Antibody replacements against a halobacterial dCTP deaminase

The target is dCTP deaminase from Halobacteria, an enzyme of nucleotide metabolism.

Target sequence: MDLTAFVDDLVYEPTQTESRGLDLTVDSILRVTESGRVDFGGGELDKAETEPVETEKRDPDDDYGWWELSAGVYLIEYNETLSVPEGMTLVLQTRDAVRTRGAFHPTLHLGTGESLDPVPLTVGAGGIKIKENARLSTVLAD

Starting antibody Fv: VH: QVQLVQSGAEVKKPGASVKVSCKAFGYTFTSFSIHWVRQAPGQGLEWVGWINRYNGNTNYAQKFQGRVTMTRDTSISTAYMELSRLRSDDTAVYYCARANHTTQILRIWGQGTMVTVSS VL: DIQMTQSPSSVSASVGDRVTIACRASESLSMFLNWYQQRPGKAPQLLIYAVDVLYSGVPSRFSGSGSGTDFTLTINSLQPEDFATYYCQQNKKDPFTFGGGTKLEIK

Folding the sequences together gives this model.
Amino acid sequence: MDLTAFVDDLVYEPTQTESRGLDLTVDSILRVTESGRVDFGGGELDKAETEPVETEKRDPDDDYGWWELSAGVYLIEYNETLSVPEGMTLVLQTRDAVRTRGAFHPTLHLGTGESLDPVPLTVGAGGIKIKENARLSTVLAD
Amino acid sequence: QVQLVQSGAEVKKPGASVKVSCKAFGYTFTSFSIHWVRQAPGQGLEWVGWINRYNGNTNYAQKFQGRVTMTRDTSISTAYMELSRLRSDDTAVYYCARANHTTQILRIWGQGTMVTVSS
Amino acid sequence: DIQMTQSPSSVSASVGDRVTIACRASESLSMFLNWYQQRPGKAPQLLIYAVDVLYSGVPSRFSGSGSGTDFTLTINSLQPEDFATYYCQQNKKDPFTFGGGTKLEIK
Repeated sequence: MDLTAFVDDLVYEPTQTESRGLDLTVDSILRVTESGRVDFGGGELDKAETEPVETEKRDPDDDYGWWELSAGVYLIEYNETLSVPEGMTLVLQTRDAVRTRGAFHPTLHLGTGESLDPVPLTVGAGGIKIKENARLSTVLAD
Repeated sequence: QVQLVQSGAEVKKPGASVKVSCKAFGYTFTSFSIHWVRQAPGQGLEWVGWINRYNGNTNYAQKFQGRVTMTRDTSISTAYMELSRLRSDDTAVYYCARANHTTQILRIWGQGTMVTVSS
Repeated sequence: DIQMTQSPSSVSASVGDRVTIACRASESLSMFLNWYQQRPGKAPQLLIYAVDVLYSGVPSRFSGSGSGTDFTLTINSLQPEDFATYYCQQNKKDPFTFGGGTKLEIK
């Protein structure tokens, strides 16, 4: 199945399609700074507060910088957008390479008409370094 | 469904100002940066500047420093470009275009706004 | 600022011909080079990004190549709808400058 038909704004398609699915890339990262709130009925839901995390270049002449993340919860915004076709479910998983390097996010299922909202990333006690446009997640057909 | 719709043509005298609008439809406006590009009649494309989606910061081509201001109103999903102290060589079609923050590839373009500066 | 130089400024060719358009940058661009097509009276449209990747819906007769400072757009088997002006642009750093354009006229 050609997943590129359902994904827009790829950074570099040849690399993003090398894996067992289609890899999505990181545009921005938000740090969760203050708690949200959840309830039973939905009338008292409140989103967590967030702030953008700035990147730092290791060398001023580098093309891209790095997010250096300490332990915590972050929200990932992707470069790409998904258009889930009628009657199909797309599955978003943490890219295999990321799982052993200090972070993970939930596996998500996206059905027809659902958009890819920012995805929560949990960063373990050892932290993680993420380069701008890094491949962080993999999209699969279910 | 994703589109940028710009304000209509403008005719101005030298020394006046013009403010062109660019309204976004079909996507989350604050998720993308907006660039402005102009094209004088019979000429090539000229990058004017951009407004960063993330913090609203702007950067302009040196040629336009001090005469151009780019703003946005996120409540109505609209970007603006204002060019002051107009002169006849500012006559051009002005385009807005949408890009992701880090890639800055101009994927979606507005239809263009003709600005004519004549005495 | 990164200067972008396109050549030729115009070219006339026949349907079915192969056309190449050159773009040179004043410094190395890595993968930060895009191509746009502008048909008469229309806004530009993205054609190729990251040097050699076709944008969605772009016919396979278009291709991009190059590295460093030298890049090429190629149109194989020219079609009547390819009558347009073509621009390269660098997206490495602001100001995000364009080449001067190449006008393609179909004989």

The site is mostly loops, with some strand and helix. It includes the target's acidic Asp8, Asp9, Asp27, Asp63 and Glu132, along with Val11, Tyr12, Tyr64 and Asn79. Numbering is sequential along each chain and follows no antibody scheme. All structures and binding changes here are computed, not measured.

Which way does predicted affinity move with heavy-chain Thr103Asn?

Result: Downward. In the starting design, this CDR-H3 threonine rests against target Val11. The candidate has no reliable pose, but the more polar asparagine probably suits valine less well.

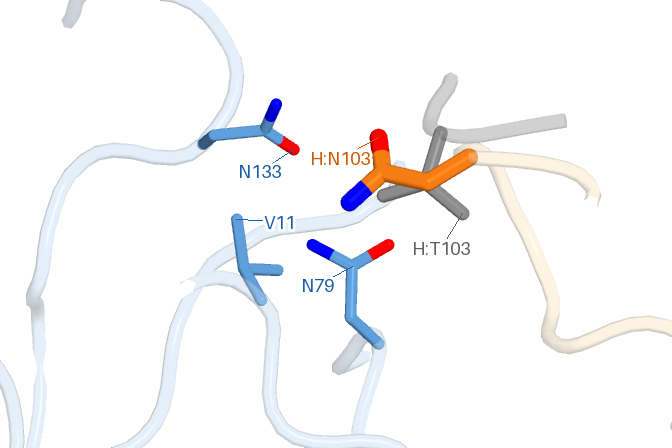
Heavy-chain Thr103Asn, with the old side chain gray, the new one orange, and target Val11, Asn79 and Asn133 blue. Here and below, any dashes link polar atoms that lie close in one sampled model; only those that persist from model to model count as bonds in the text.

Is light-chain Val53Ala predicted to outperform the working design, still the starting antibody?

Result: No, they are on par. Shortening this CDR-L2 residue keeps its contact with target Tyr12 but loses target Pro14. Light-chain Asp52 settles against the same tyrosine, perhaps compensating. Valine stays.

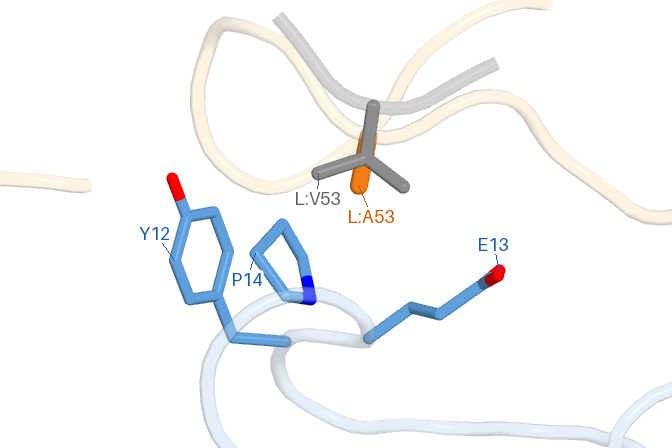
Light-chain Val53Ala with target Tyr12, Glu13 and Pro14.

Would heavy-chain Thr102Tyr tighten or loosen the modelled grip?

Result: Loosen it greatly. This CDR-H3 threonine hydrogen-bonds to target Asp27, Asn79 and Asn133. The candidate cannot be placed confidently, though a rigid aromatic ring plausibly fits poorly among these polar partners.

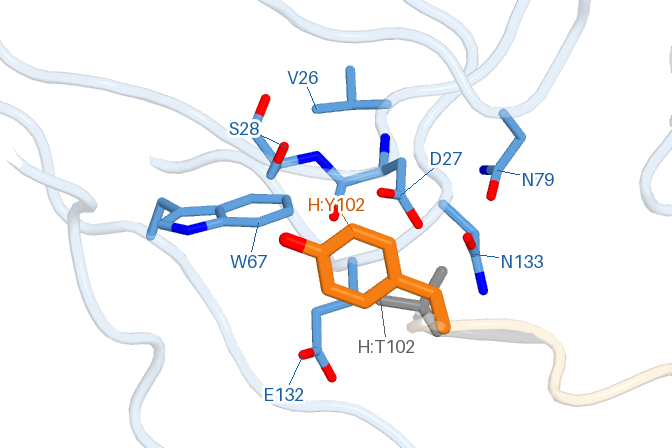
Heavy-chain Thr102Tyr, laid onto the earlier pose, with target Asp27, Asn79 and Asn133.

Where does expected affinity go with heavy-chain Tyr54Leu/light-chain Asp52Arg?

Result: Far downward. The CDR-H2 tyrosine lies against target Ser28 and Pro52, while the CDR-L2 aspartate only grazes target Tyr12. With two replacements and no dependable pose, neither can take the blame alone.

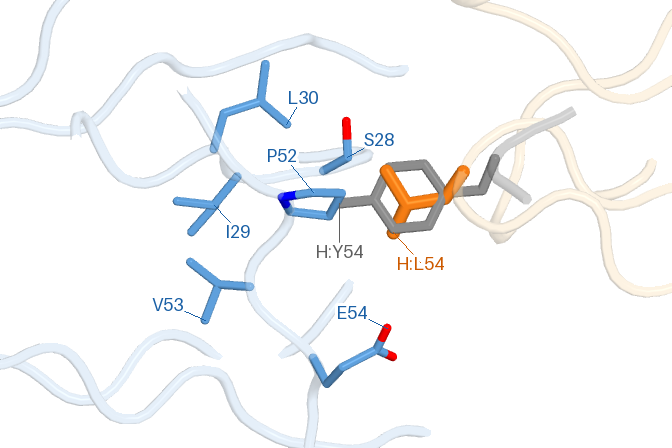
Heavy-chain Tyr54Leu with target Ser28 and Pro52.

Does heavy-chain His101Thr beat the working design in predicted binding?

Result: No, it falls far short. This CDR-H3 histidine hardly reaches target Asp27, and the candidate's pose is uncertain, so the contacts do not explain so large a loss.

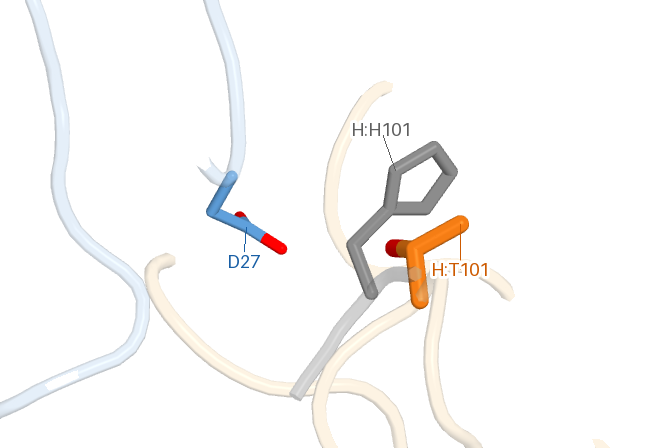
Heavy-chain His101Thr, laid onto the earlier pose, with target Asp27.

Would heavy-chain Thr102Ala/light-chain Asp52Ser strengthen or weaken the computed hold?

Result: Weaken it greatly. Alanine lacks the hydroxyl that threonine offers to the target's polar cluster around Asp27. That may matter, but no trustworthy pose emerges, and the serine could also contribute.

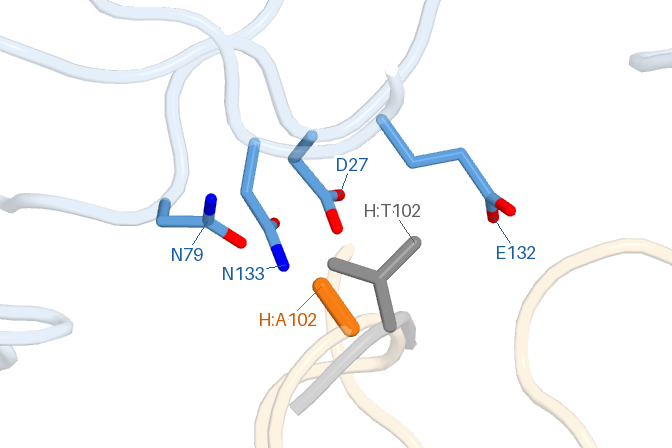
Heavy-chain Thr102Ala with target Asp27, Asn79 and Asn133.

In which direction does heavy-chain Arg107Phe move predicted affinity?

Result: Steeply downward. This CDR-H3 arginine forms a salt bridge with target Asp9 and a hydrogen bond to the backbone of target Leu10. The candidate's placement is unresolved, but a phenylalanine side chain can supply neither bond, a likely reason for the loss.

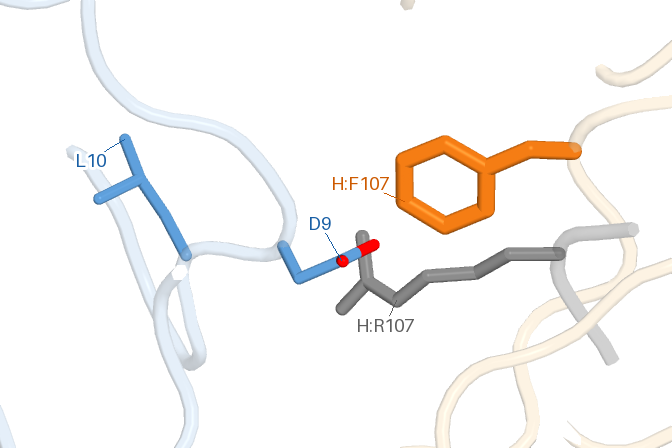
Heavy-chain Arg107Phe with target Asp9 and Leu10.

Is light-chain Asp52Val expected to bind better than the working design?

Result: No, far worse. The aspartate's faint contact with target Tyr12 does not explain this, and the candidate has no reliable pose. The aspartate might help shape CDR-L2.

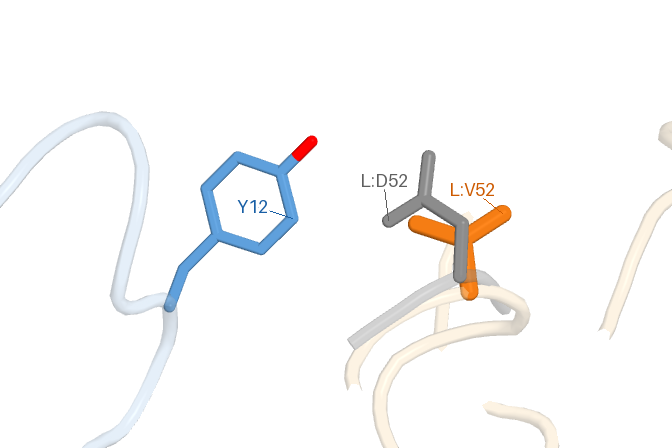
Light-chain Asp52Val with target Tyr12.

Would heavy-chain Tyr54Lys/His101Lys tighten or loosen the predicted grip?

Result: Tighten it greatly, and this becomes the working design. Where histidine merely brushed target Asp27, heavy-chain Lys101 lies against target Asp27 and Asn79 and hydrogen-bonds to the backbone of target Tyr78. Heavy-chain Lys54 gives up the tyrosine's packing and finds no steady partner. Heavy-chain Arg53 also loses its bonds to target Ser28 and Glu77, and heavy-chain Asn100 its bond to target Asn79. Long, positive side chains plausibly suit this acidic surface, but this candidate cannot separate the two replacements.

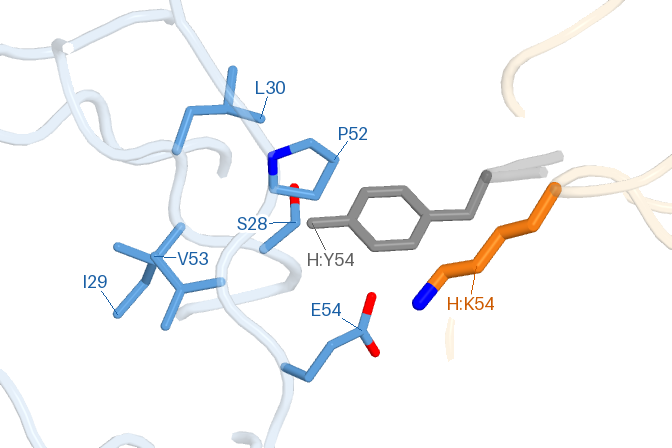
Heavy-chain Tyr54Lys with target Ser28 and Pro52.

Which way does computed affinity move with light-chain Ala50Met?

Result: Nowhere much, so alanine stays. Either residue at this CDR-L2 position sits against target Tyr12, and the longer side chain finds no additional partner.

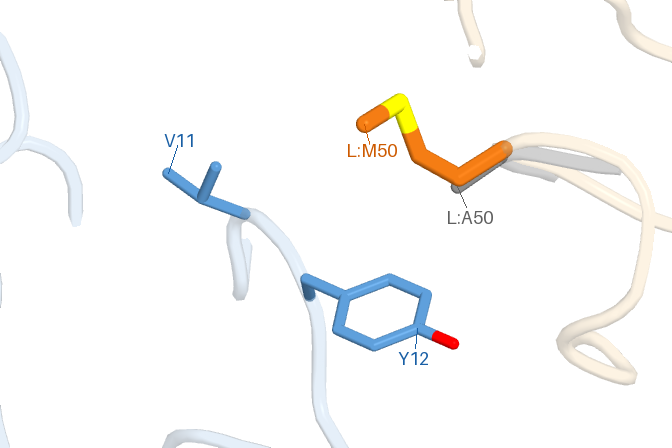
Light-chain Ala50Met with target Val11 and Tyr12.

Does heavy-chain Thr102Asp outperform the working design in modelled binding?

Result: No, it underperforms by a wide margin. The threonine now hydrogen-bonds to target Asp27 and Asn79 and leans on target Asn133. No convincing pose emerges, but a negative charge near target Asp27 and Glu132 is probably repelled.

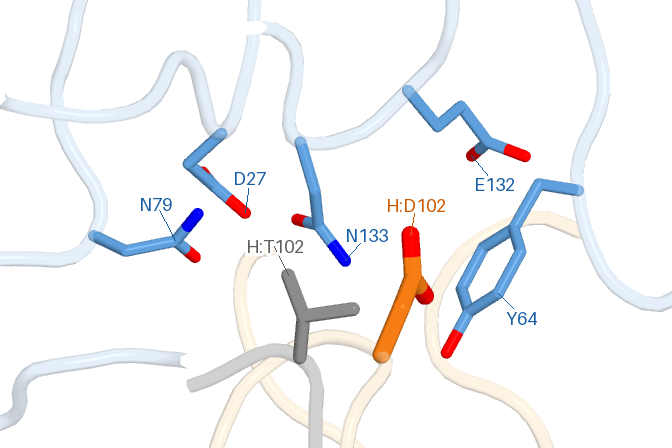
Heavy-chain Thr102Asp with target Asp27, Asn79 and Glu132.

Would light-chain Lys92Arg firm up or relax the expected hold?

Result: Firm it up, and the replacement is carried forward. The CDR-L3 lysine scarcely meets target Asp63, whereas arginine forms a salt bridge with it. Both are positive, so arginine's reach and broad guanidinium group probably make the difference. Elsewhere, heavy-chain Arg107 gains contact with target Asp8, and light-chain Tyr49 hydrogen-bonds to the backbone of target Glu13.

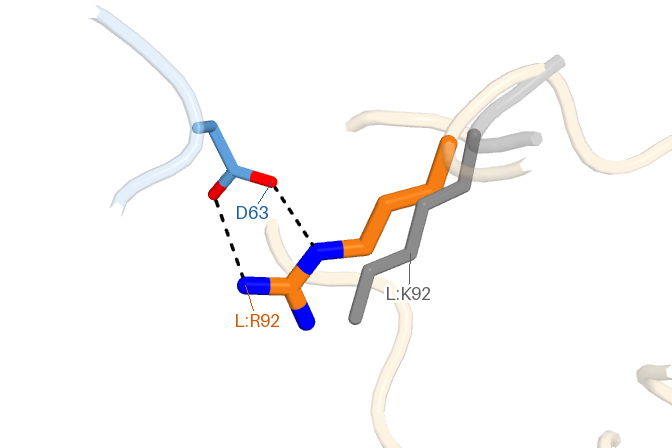
Light-chain Lys92Arg with target Asp63.

Where does predicted affinity go with heavy-chain Lys101Gln?

Result: Far downward. Glutamine only skims target Asp27, losing the lysine's packing and its bond to target Tyr78. Heavy-chain Thr102 also loses its hydrogen bond to target Asp27. Heavy-chain Arg53 regains target Ser28 and Glu77, apparently without compensating. A neutral polar group seems insufficient here, and lysine stays.

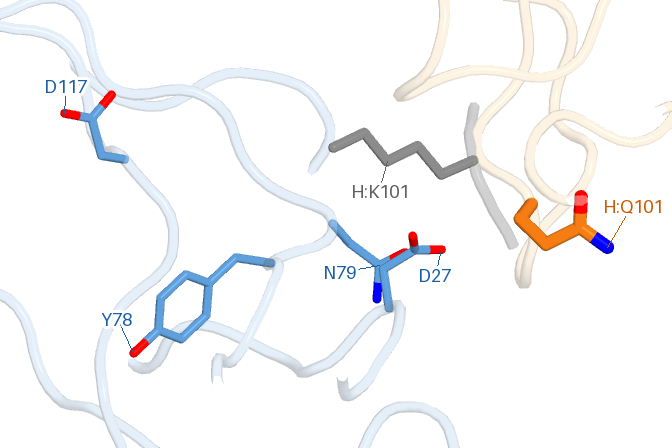
Heavy-chain Lys101Gln with target Asp27, Tyr78 and Asn79.

Is heavy-chain Arg107Gly/light-chain Met31Gln predicted to surpass the working design?

Result: No, it trails far behind. Glycine loses the arginine's salt bridges, now to both target Asp8 and Asp9. In CDR-L1, glutamine gives up methionine's packing against target Tyr12 and just grazes target Tyr64. Either loss could matter, despite new contacts from heavy-chain Phe32 to target Asp9 and heavy-chain Thr103 to target Val11.

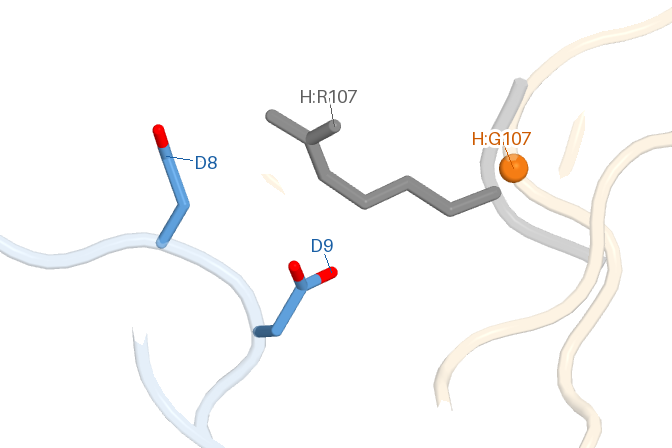
Heavy-chain Arg107Gly with target Asp8 and Asp9.

Would heavy-chain Thr102Arg tighten or loosen the computed grip?

Result: Tighten it, and arginine joins the working design. Like threonine, it engages target Asp27, Asn79 and Asn133, but it adds salt bridges to target Asp27 and Glu132 and lies against target Trp67. Heavy-chain Lys54 also gains a hydrogen bond to target Ser28. Set beside tyrosine and aspartate, this suggests that the position accepts a large side chain when it is flexible and positive.

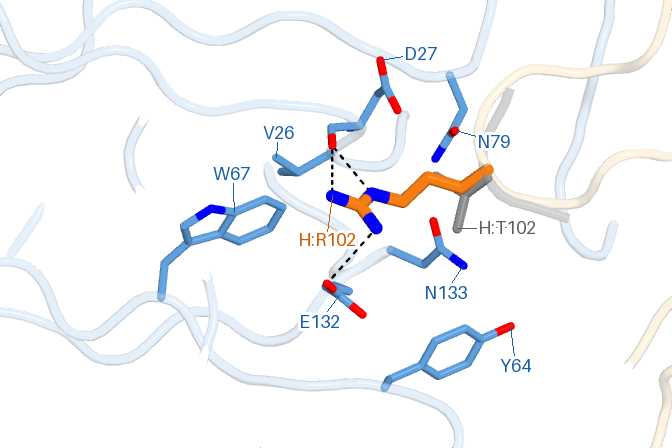
Heavy-chain Thr102Arg with target Asp27, Trp67, Asn79 and Glu132.

Which way does modelled affinity move with heavy-chain Lys101His?

Result: Far downward. The restored histidine hardly meets target Asp27 and lacks the bond to target Tyr78, while heavy-chain Arg102 loses contacts with target Trp67, Asn79 and Asn133. Since heavy-chain Lys54 remains, this isolates the value of heavy-chain Lys101, which may also help position its neighbor.

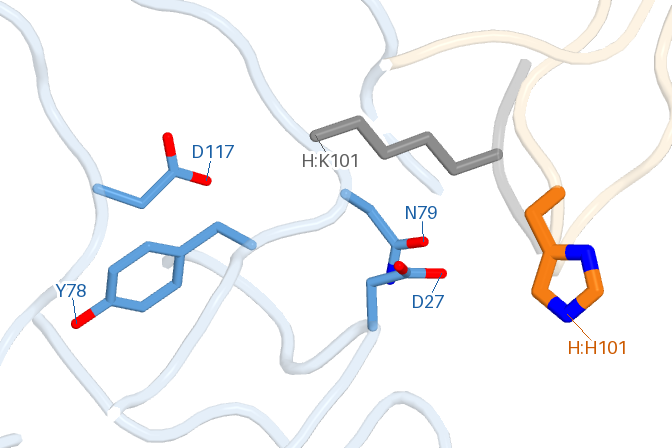
Heavy-chain Lys101His with target Asp27, Tyr78 and Asn79.

The best design overall combines heavy-chain Tyr54Lys/His101Lys/Thr102Arg with light-chain Lys92Arg. It is predicted to bind far better than the start, with a confidently modelled interface.

Final sequence: VH: QVQLVQSGAEVKKPGASVKVSCKAFGYTFTSFSIHWVRQAPGQGLEWVGWINRKNGNTNYAQKFQGRVTMTRDTSISTAYMELSRLRSDDTAVYYCARANKRTQILRIWGQGTMVTVSS VL: DIQMTQSPSSVSASVGDRVTIACRASESLSMFLNWYQQRPGKAPQLLIYAVDVLYSGVPSRFSGSGSGTDFTLTINSLQPEDFATYYCQQNRKDPFTFGGGTKLEIK

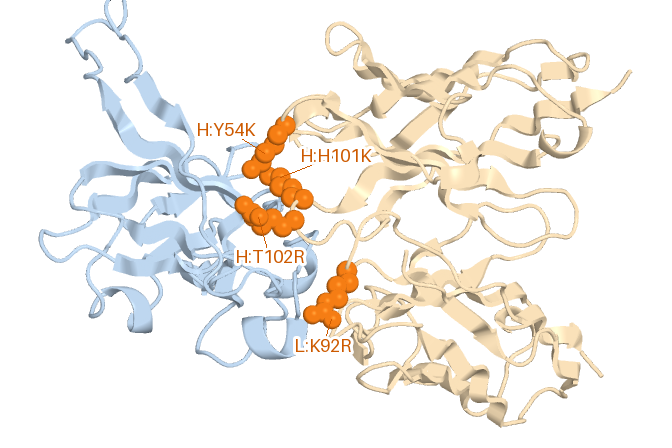
The final complex, with the target pale blue, the binder pale orange and the changed side chains as orange spheres.

What, then, does this target want from a binder? The predictions favor long, positive side chains that reach its acidic groups. CDR-H3 carries much of the interface: heavy-chain Lys101 meets target Asp27 and the Tyr78 backbone, heavy-chain Arg102 bridges target Asp27 and Glu132, and heavy-chain Arg107 pairs with target Asp9. Light-chain Arg92 serves target Asp63 better than lysine does. Heavy-chain Arg53 and Arg98 add salt bridges whose worth is untested, and the separate contribution of heavy-chain Lys54 is unknown.

Around target Val11 and Tyr12, the predictions favor keeping the modest packing of heavy-chain Thr103 and retaining light-chain Asp52, which hydrogen-bonds to that tyrosine in the final design. Light-chain positions 50 and 53 tolerate the nonpolar alternatives tried. The predictions discourage histidine, threonine or glutamine at heavy-chain 101, tyrosine or aspartate at heavy-chain 102, asparagine at heavy-chain 103, valine at light-chain 52, and giving up heavy-chain Arg107.